Interviewer: The target is an AraC family transcriptional regulator from Allomuricauda, possibly just one domain of it: MKCVELNKKGQFELWNKTRLTELRQLQTCEDFSEYCLYQTKNVKMGLILLEPYERTPFRLIKNNFKLICLSGGDAITRFSHGGISLLMFERGEYVSYNVHKKTMINDLQNIGKNLLVMALIEYKGMFSKDGGFPSSLQVEIPIFSGY

The starting design is a 94-residue minibinder: MAERFKPKDENGKPTFAYLILNLLAFLFGSEDNSSASKFARKLIEKAGISYDASSYSFAESLDDLEDVIKDMSKEERKAAVKALREFIKELEEE

This is the structural model for those sequences.
Amino acid sequence: MKCVELNKKGQFELWNKTRLTELRQLQTCEDFSEYCLYQTKNVKMGLILLEPYERTPFRLIKNNFKLICLSGGDAITRFSHGGISLLMFERGEYVSYNVHKKTMINDLQNIGKNLLVMALIEYKGMFSKDGGFPSSLQVEIPIFSGY
Amino acid sequence: MAERFKPKDENGKPTFAYLILNLLAFLFGSEDNSSASKFARKLIEKAGISYDASSYSFAESLDDLEDVIKDMSKEERKAAVKALREFIKELEEE
Repeated sequence: MKCVELNKKGQFELWNKTRLTELRQLQTCEDFSEYCLYQTKNVKMGLILLEPYERTPFRLIKNNFKLICLSGGDAITRFSHGGISLLMFERGEYVSYNVHKKTMINDLQNIGKNLLVMALIEYKGMFSKDGGFPSSLQVEIPIFSGY
Repeated sequence: MAERFKPKDENGKPTFAYLILNLLAFLFGSEDNSSASKFARKLIEKAGISYDASSYSFAESLDDLEDVIKDMSKEERKAAVKALREFIKELEEE
């Protein structure tokens, strides 16, 4: 997997104006729950299907999560701190995100030519620590390091 | 027409919904959370295992998923996910 920084944290001058307006107006959804497959009080699992160039709305990140790209593909994610990253996934690769004190909002957009199929696993409550996922599939990306 | 959960298509090949189920069962089965592991085993069992998912590797499932999604329309994919969600929801209530 490869991660490319497209825009630095704090630098909103180069953002698409529509996206920036949506963020500033807090046009957020609760989650990507259109495809929530399973939920308990401890864990939530959903599926995200994005056609080429299709985008999720911005969402508030409430929980630690793993985002697994089952299809492989290319996506961008925009964070409320101004950072924008290009993520190039091989099939089955995943990123982990750990919530910290600062509120974070992000989106996800498929910029590839094929369907993007992603699983989103959210860990709710005090038991939301890292699982035993195969470490060979994990990608360490600074933008997902929880700042 | 409402799409129902089907493990196999008419040619005996795994369906999109079954491949997603199998991949999710693998991911949850690798979790340290015993609640998730138990649910993964319940999903496999309740999927009516006439299809031998226990021999399906994670890598093989990813390969088959790639082939299957190329042949599905957007409407077919949405219907399959809806059917899978309904199937999983029924398991939660048992």

How does it sit?

Designer: Its first helix lies across the target's strands, touching Val43, Met45, Leu47, Ile68, Leu70 and Ile121. The second reaches the target's Tyr38, the third forms salt bridges with its Arg91, and the fourth runs past its Tyr35 and Leu37. None of these binders has been made or assayed, so structures and outcomes alike are computed.

Interviewer: Take p.Ile69Phe with p.Arg77Ile. Both original binder residues touch the target's Leu115, and Arg77 also pairs with its Glu51. Does this tend to improve or spoil binding?

Designer: It seems to do neither in the prediction, so the starting design remains the running best. Phe69 meets the target's Leu70, Ser71 and Val117, and Ile77 its Leu49. The pose shifts and the salt bridge goes, so gains and losses may cancel.

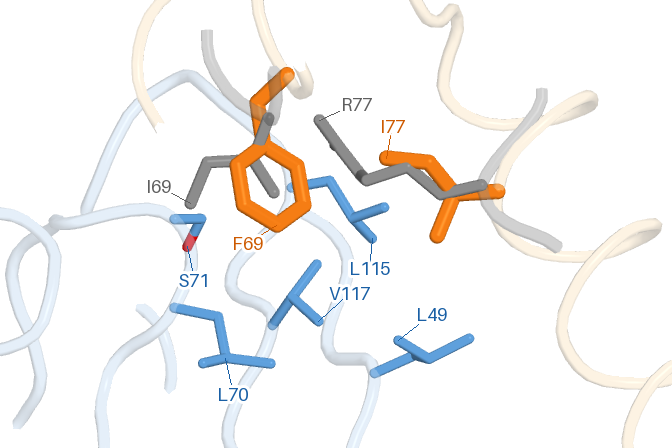
p.Ile69Phe and p.Arg77Ile near the target's Leu49, Leu70 and Leu115, with old side chains gray, new ones orange and target residues blue. Only one of the repeated predictions is pictured each time, with dashes for its possible hydrogen bonds; the description keeps to bonds found in a majority of the models.

Interviewer: Consider p.Phe28Met, p.Ser30Ala and p.Ile88Pro. Phe28 rests on the target's Val43, Met45 and Ile121, Ser30 has a backbone hydrogen bond to its Gly132, and Ile88 touches its Leu37 and Tyr38. Would this variant bind weaker or stronger?

Designer: Stronger, the prediction says, and it becomes the running best. In a shifted pose, Met28 spans the target's Tyr38, Thr40, Val43 and Met45, Ala30 touches its Leu137, and Pro88 has no stable partner. The binder's Glu31 gains a salt bridge to target Lys66, and its Asp32 a hydrogen bond to target Thr40. Flexible methionine may allow this seating, though no mutation is isolated.

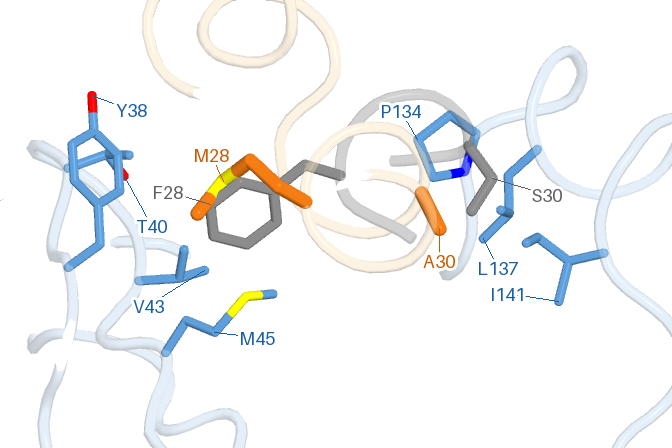
p.Phe28Met and p.Ser30Ala with the target's Tyr38, Thr40, Val43, Met45 and Leu137.

Interviewer: Say we introduce p.Phe16Ile, p.Lys38Asn and p.Ala59Ile. Phe16 lies against the target's Leu115 and Val117, Lys38 grazes its Tyr38, and Ala59 has no lasting contact. Gain, loss or no real change?

Designer: A large predicted loss. The model cannot place the binder reliably, so there are no contacts to explain it. Isoleucine and asparagine both suit helices less well than the residues they replace, which might matter.

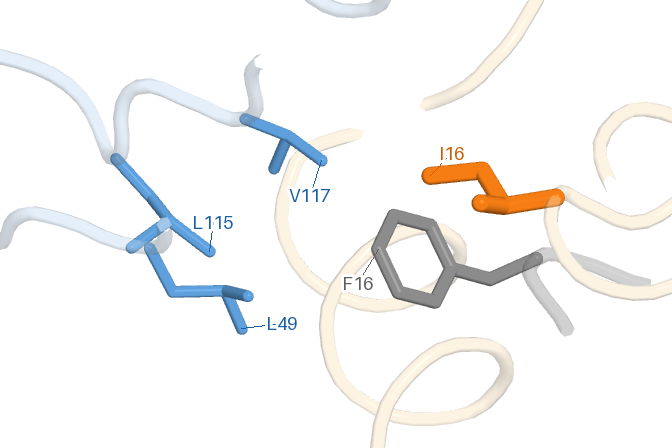
p.Phe16Ile beside the target's Leu49, Leu115 and Val117.

Interviewer: Rank p.Leu24Gln plus p.Met28Phe against the running best. Both current residues touch the target's Met45, and Met28 also covers its Tyr38, Thr40 and Val43.

Designer: The running best is predicted to bind far more strongly. Gln24 puts a polar amide against the target's hydrophobic Leu37 and Met45. Phe28 misses target Thr40, and the binder's Asp32 loses its hydrogen bonds to target Thr40 and Asn42. Either mutation could be responsible.

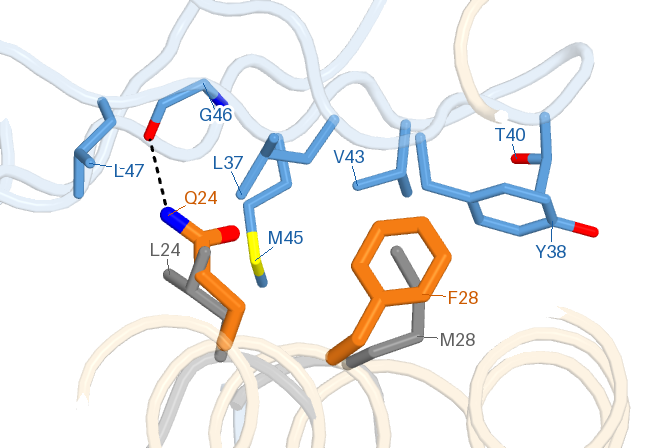
p.Met28Phe and p.Leu24Gln among the target's Leu37, Tyr38, Thr40, Val43 and Met45.

Interviewer: Do p.Phe16Leu and p.Val81Leu improve or spoil binding? Phe16 touches the target's Leu115 and Val117, and Val81 its Leu49 and Leu115.

Designer: They tend to spoil it in the model. Leu16 only brushes target Leu115, Leu81 keeps just target Leu49, and the binder's Met28 and Asp32 lose contacts. Loosening both holds on that hydrophobic patch at once may be the problem.

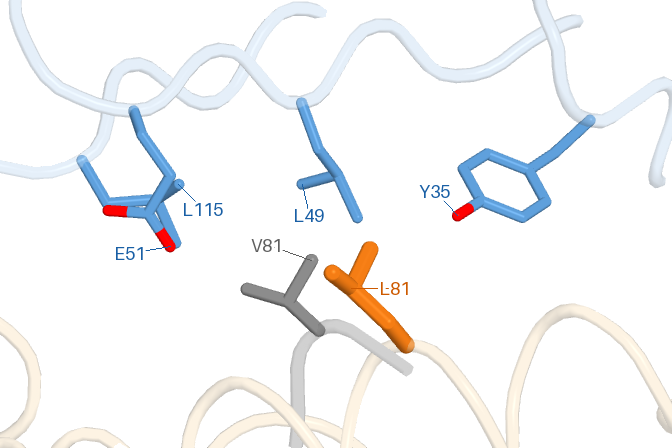
p.Val81Leu near the target's Tyr35, Leu49, Glu51 and Leu115.

Interviewer: Weaker or stronger with p.Leu23Val, p.Leu27Val and p.Leu65Phe? Leu23 and Leu65 sit on the target's Leu70, while Leu27 skims its Met45, Ile68, Leu70 and Ala119.

Designer: Most likely weaker, as modelled. Val23 and Phe65 keep target Leu70, Phe65 adds its Val117, and Val27 finds its Ile121. But the pose moves, and the binder's Leu24 and Met28 lose contacts. Shrinking one helix's side chains while enlarging another's may tilt the binder.

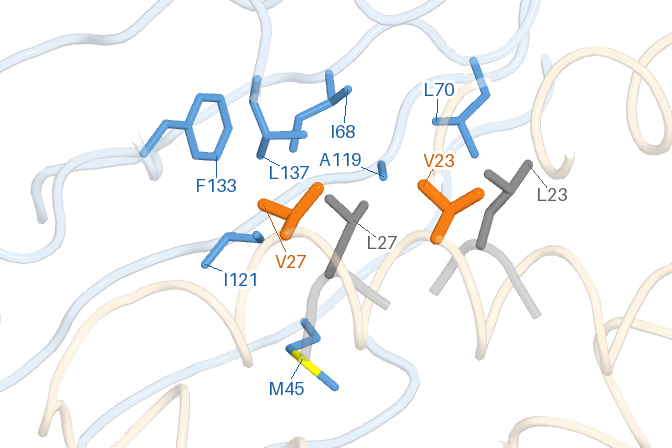
p.Leu27Val and p.Leu23Val facing the target's Met45, Ile68, Leu70 and Ile121.

Interviewer: Suppose we make p.Phe26Met and p.Ser35Glu. Phe26 hardly reaches the target's Leu137, and Ser35 rests on its Thr40. Gain, loss or no real change?

Designer: A predicted gain, and this becomes the running best. Met26 has no consistent partner and Glu35 still rests on target Thr40, so the contacts don't explain it. Both new residues favor helices, which might steady the binder.

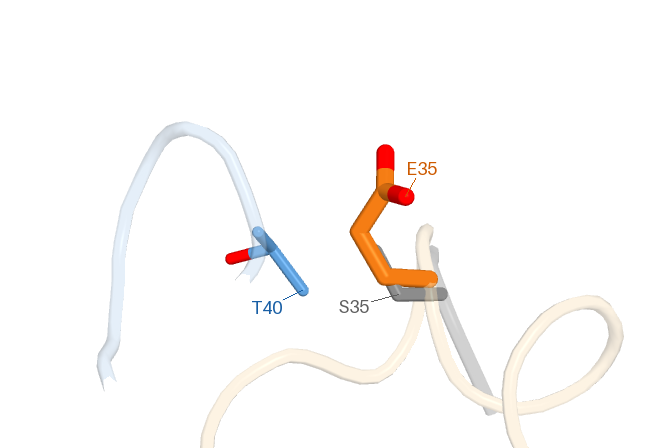
p.Ser35Glu next to the target's Thr40.

Interviewer: How does the variant with p.Phe16Leu, p.Asp63Asn and p.Pro88Arg rank? Phe16 touches the target's Leu115 and Val117, Asp63 pairs with its Arg91, and Pro88 now touches its Leu37.

Designer: The variant appears stronger in the prediction, and all three mutations carry forward. Arg88 hydrogen-bonds to the backbone of the target's Glu34 and Leu47 while lying along its Tyr35 and Leu37. Leu16 keeps target Leu115, and Asn63 hydrogen-bonds to target Arg91. I suspect arginine helps most, since its long stem can cover hydrophobic surface while its tip reaches backbone oxygens.

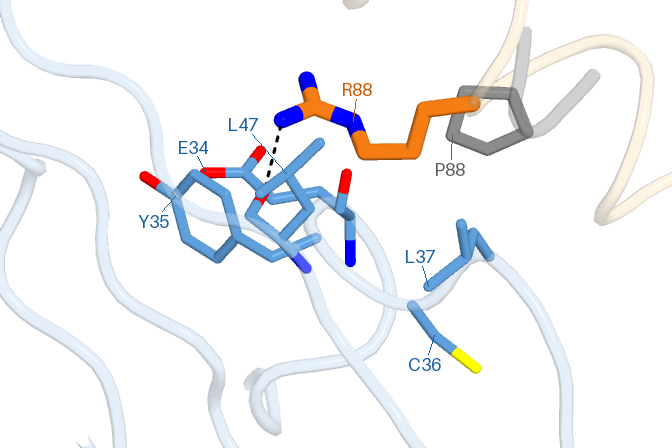
p.Pro88Arg with the target's Glu34, Tyr35, Leu37 and Leu47.

Interviewer: Would p.Met28Phe with p.Arg77Val improve or spoil things? Met28 spans the target's Tyr38, Thr40, Val43 and Met45. Arg77 pairs with its Glu51 and touches Pro52 and Leu115.

Designer: They spoil predicted binding badly, leaving no trustworthy pose to inspect. Valine cannot form a salt bridge, but an earlier variant gives that bridge up without a net cost. Restoring Phe28 features in two large drops, so the rigid ring is suspect.

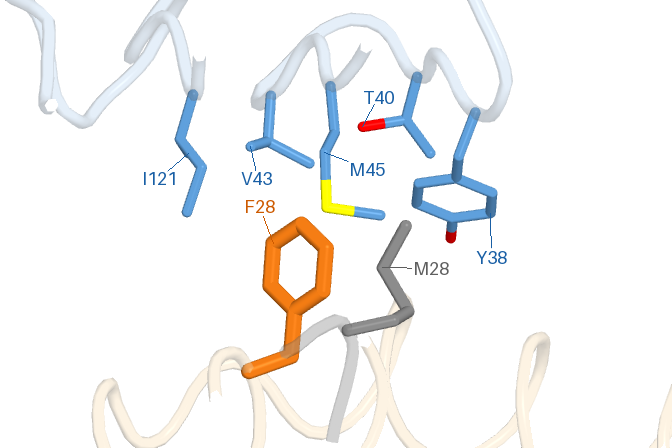
p.Met28Phe amid the target's Tyr38, Thr40, Val43, Met45 and Ile121.

Interviewer: Take p.Asn63Asp and p.Arg88Ile. Asn63 hydrogen-bonds to the target's Arg91, and Arg88 to the backbone of its Glu34 and Leu47. Weaker or stronger?

Designer: Much weaker, by the prediction. Asp63 regains the salt bridge, and Ile88 touches the target's Leu37 and Tyr38. Isoleucine's side chain cannot donate hydrogen bonds, so losing those backbone anchors probably outweighs the restored charge pair.

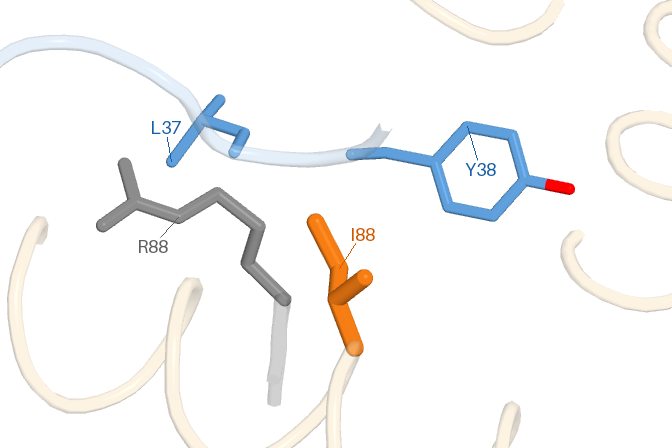
p.Arg88Ile beside the target's Leu37 and Tyr38.

Interviewer: Say we combine p.Leu27Ile, p.Asn33Asp and p.Arg88Ile. Leu27 sits on the target's Ile68, Asn33 has no regular partner, and Arg88 has those backbone bonds. Gain, loss or no real change?

Designer: A large computed loss. Ile27 touches the target's Met45 and Ile68, Asp33 its Val43, and Ile88 its Leu37 and Leu47. The backbone bonds disappear, as do binder Glu31's salt bridge and binder Asp32's bond to target Thr40. The added packing apparently cannot replace them.

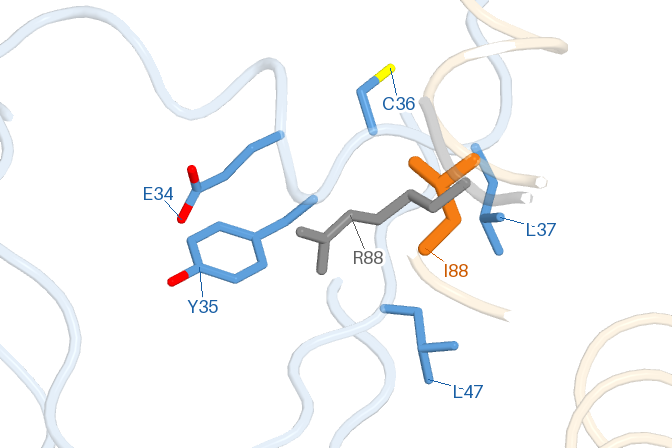
p.Arg88Ile near the target's Glu34, Tyr35, Leu37 and Leu47.

Interviewer: Rank p.Glu31Leu, p.Asn33Asp and p.Asn63Asp together against the running best. Glu31 bonds to the target's Lys66 and Tyr123 and touches its Ile121. Asn33 is free, and Asn63 bonds to target Arg91.

Designer: The running best binds more strongly in the model. Asp33 hydrogen-bonds to target Thr40 and Asp63 pairs with target Arg91, but Leu31 keeps only target Ile121, and the binder's Leu24 and Met28 lose packing. The target's lysine and tyrosine hydroxyl probably prefer a carboxylate.

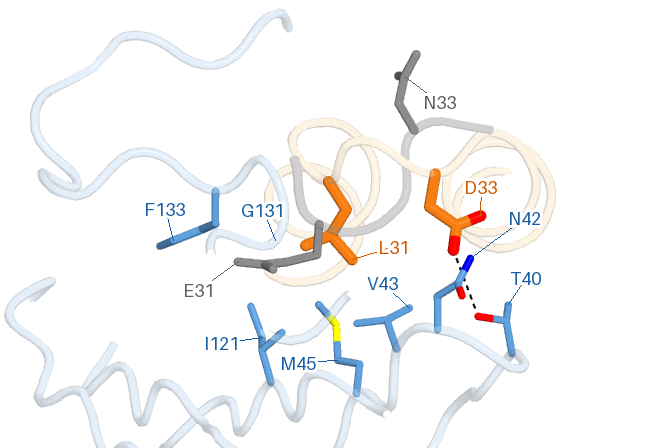
p.Glu31Leu and p.Asn33Asp with the target's Thr40, Asn42, Val43 and Ile121.

Interviewer: Do p.Leu27Ile and p.Asn33Asp by themselves improve or spoil binding? Again, Leu27 touches the target's Ile68 and Asn33 nothing steadily.

Designer: Neither, it seems from the prediction, so the running best stays. Ile27 touches the target's Ile68, Ile121 and Phe133, while Asp33 stays free. Since this pair is tolerated, the large drop when p.Arg88Ile joins it points to the loss of arginine.

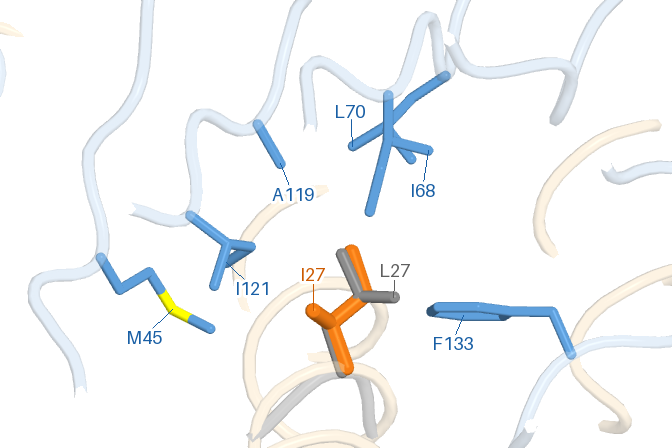
p.Leu27Ile facing the target's Ile68, Ile121 and Phe133.

Interviewer: Weaker or stronger with p.Met26Asn and p.Asn33Asp? Neither current residue holds on to the target.

Designer: Roughly equal, as computed, and neither mutation is kept. The new residues make no stable contacts either, which probably explains the indifference.

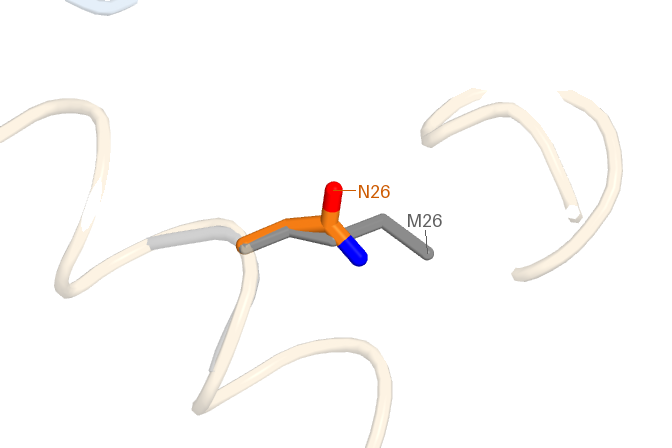
p.Met26Asn, with no target residue near enough to draw.

Interviewer: Suppose p.Leu27Ile comes with p.Met72Ser. Leu27 touches the target's Ile68, while Met72, in a binder loop, has no lasting target contact. Gain, loss or no real change?

Designer: A large predicted loss. Ile27 touches the target's Ile68 and Leu70, and Ser72 remains free, but the pose shifts and the binder's Leu16, Leu23 and Leu24 lose contacts. With Ile27 tolerated elsewhere, I suspect Met72 supports the binder's own fold, though the contacts cannot show that.

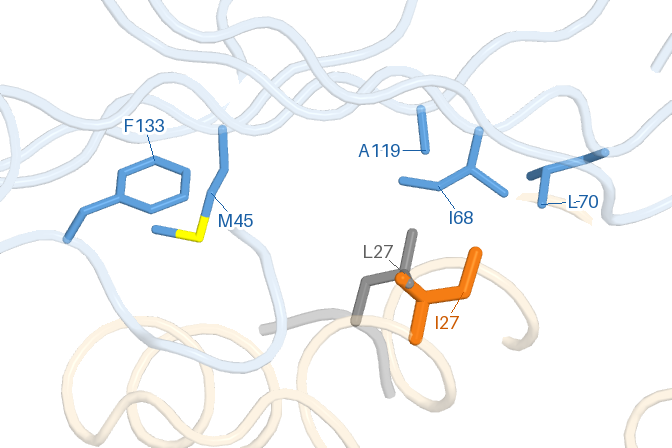
p.Leu27Ile near the target's Met45, Ile68 and Leu70.

Interviewer: How does the variant with p.Leu23Trp, p.Asp32Leu and p.Lys78Glu rank? Leu23 rests on the target's Leu70, Asp32 hydrogen-bonds to its Thr40 and Asn42, and Lys78 grazes its Glu51.

Designer: The running best is predicted to be far stronger. Trp23 reaches the target's Ile68 and Leu70, Leu32 loses contact, and Glu78 puts a like charge near target Glu51. The pose shifts, costing the binder's Leu24 and Met28 some packing. Bulk, lost hydrogen bonds and repulsion could all contribute.

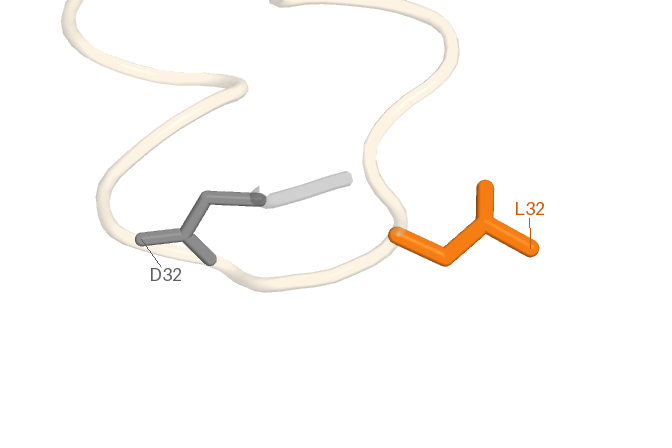
p.Asp32Leu, with no target residue within drawing range.

Interviewer: Do p.Glu35Ser, p.Val81Leu and p.Arg88Ile improve or spoil binding? Glu35 touches the target's Thr40, Val81 its Leu49 and Leu115, and Arg88 bonds to its backbone.

Designer: They spoil it severely in the model. The pose moves, Ser35 lets go, Leu81 keeps only target Leu49, and Ile88 only target Leu37. This fits the other variants that remove Arg88, though the two accompanying mutations may add to the damage.

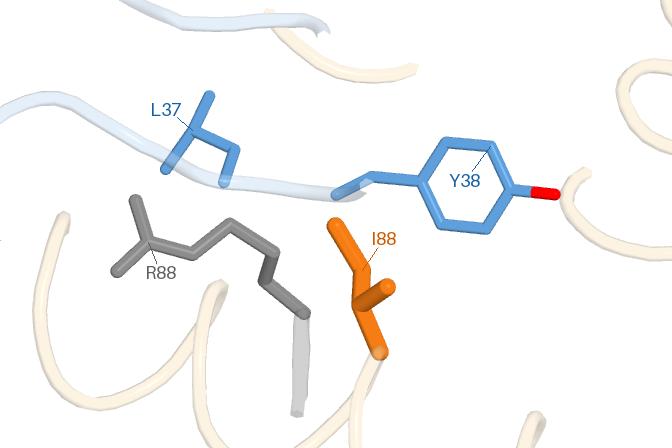
p.Arg88Ile by the target's Leu37 and Tyr38.

Interviewer: Which design comes out best overall?

Designer: The one carrying p.Phe16Leu, p.Phe26Met, p.Phe28Met, p.Ser30Ala, p.Ser35Glu, p.Asp63Asn and p.Ile88Arg relative to the start. It is predicted to bind far better than the starting design, with a confidently modelled interface. Its sequence is: MAERFKPKDENGKPTLAYLILNLLAMLMGAEDNSEASKFARKLIEKAGISYDASSYSFAESLNDLEDVIKDMSKEERKAAVKALREFRKELEEE

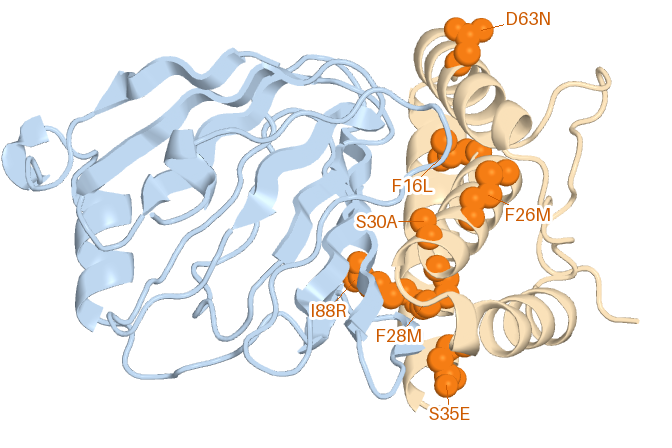
The final complex, with the target pale blue, the binder pale orange and side chains that differ from the start as orange spheres.

Interviewer: What does this target want from a binder?

Designer: The predictions favor a hydrophobic center with polar anchors around it. The binder's Ile20, Leu23, Leu24 and Leu27 cover the target's Leu37, Met45, Leu47, Ile68 and Leu70, with flexible Met28 reaching its Tyr38 and Thr40. Binder Leu62 and Leu65 add to the cover on target Leu70, and Leu16 and Val81 hold target Leu115.

Among the anchors, arginine at binder position 88 has the best support, bonding to the target's backbone. The models also favor Glu31 for the target's Lys66 and Tyr123, Asp32 for its Thr40 and Asn42, and Asn63 with Glu66 for its Arg91. Binder positions 26 and 33 look tolerant.

The predictions argue against making positions 31, 32 or 88 hydrophobic, restoring Phe28, putting a polar residue at 24, or enlarging Val81. They also suggest keeping Met72, despite its lack of steady target contact. These mutations all come in combinations, so each warning is an inference.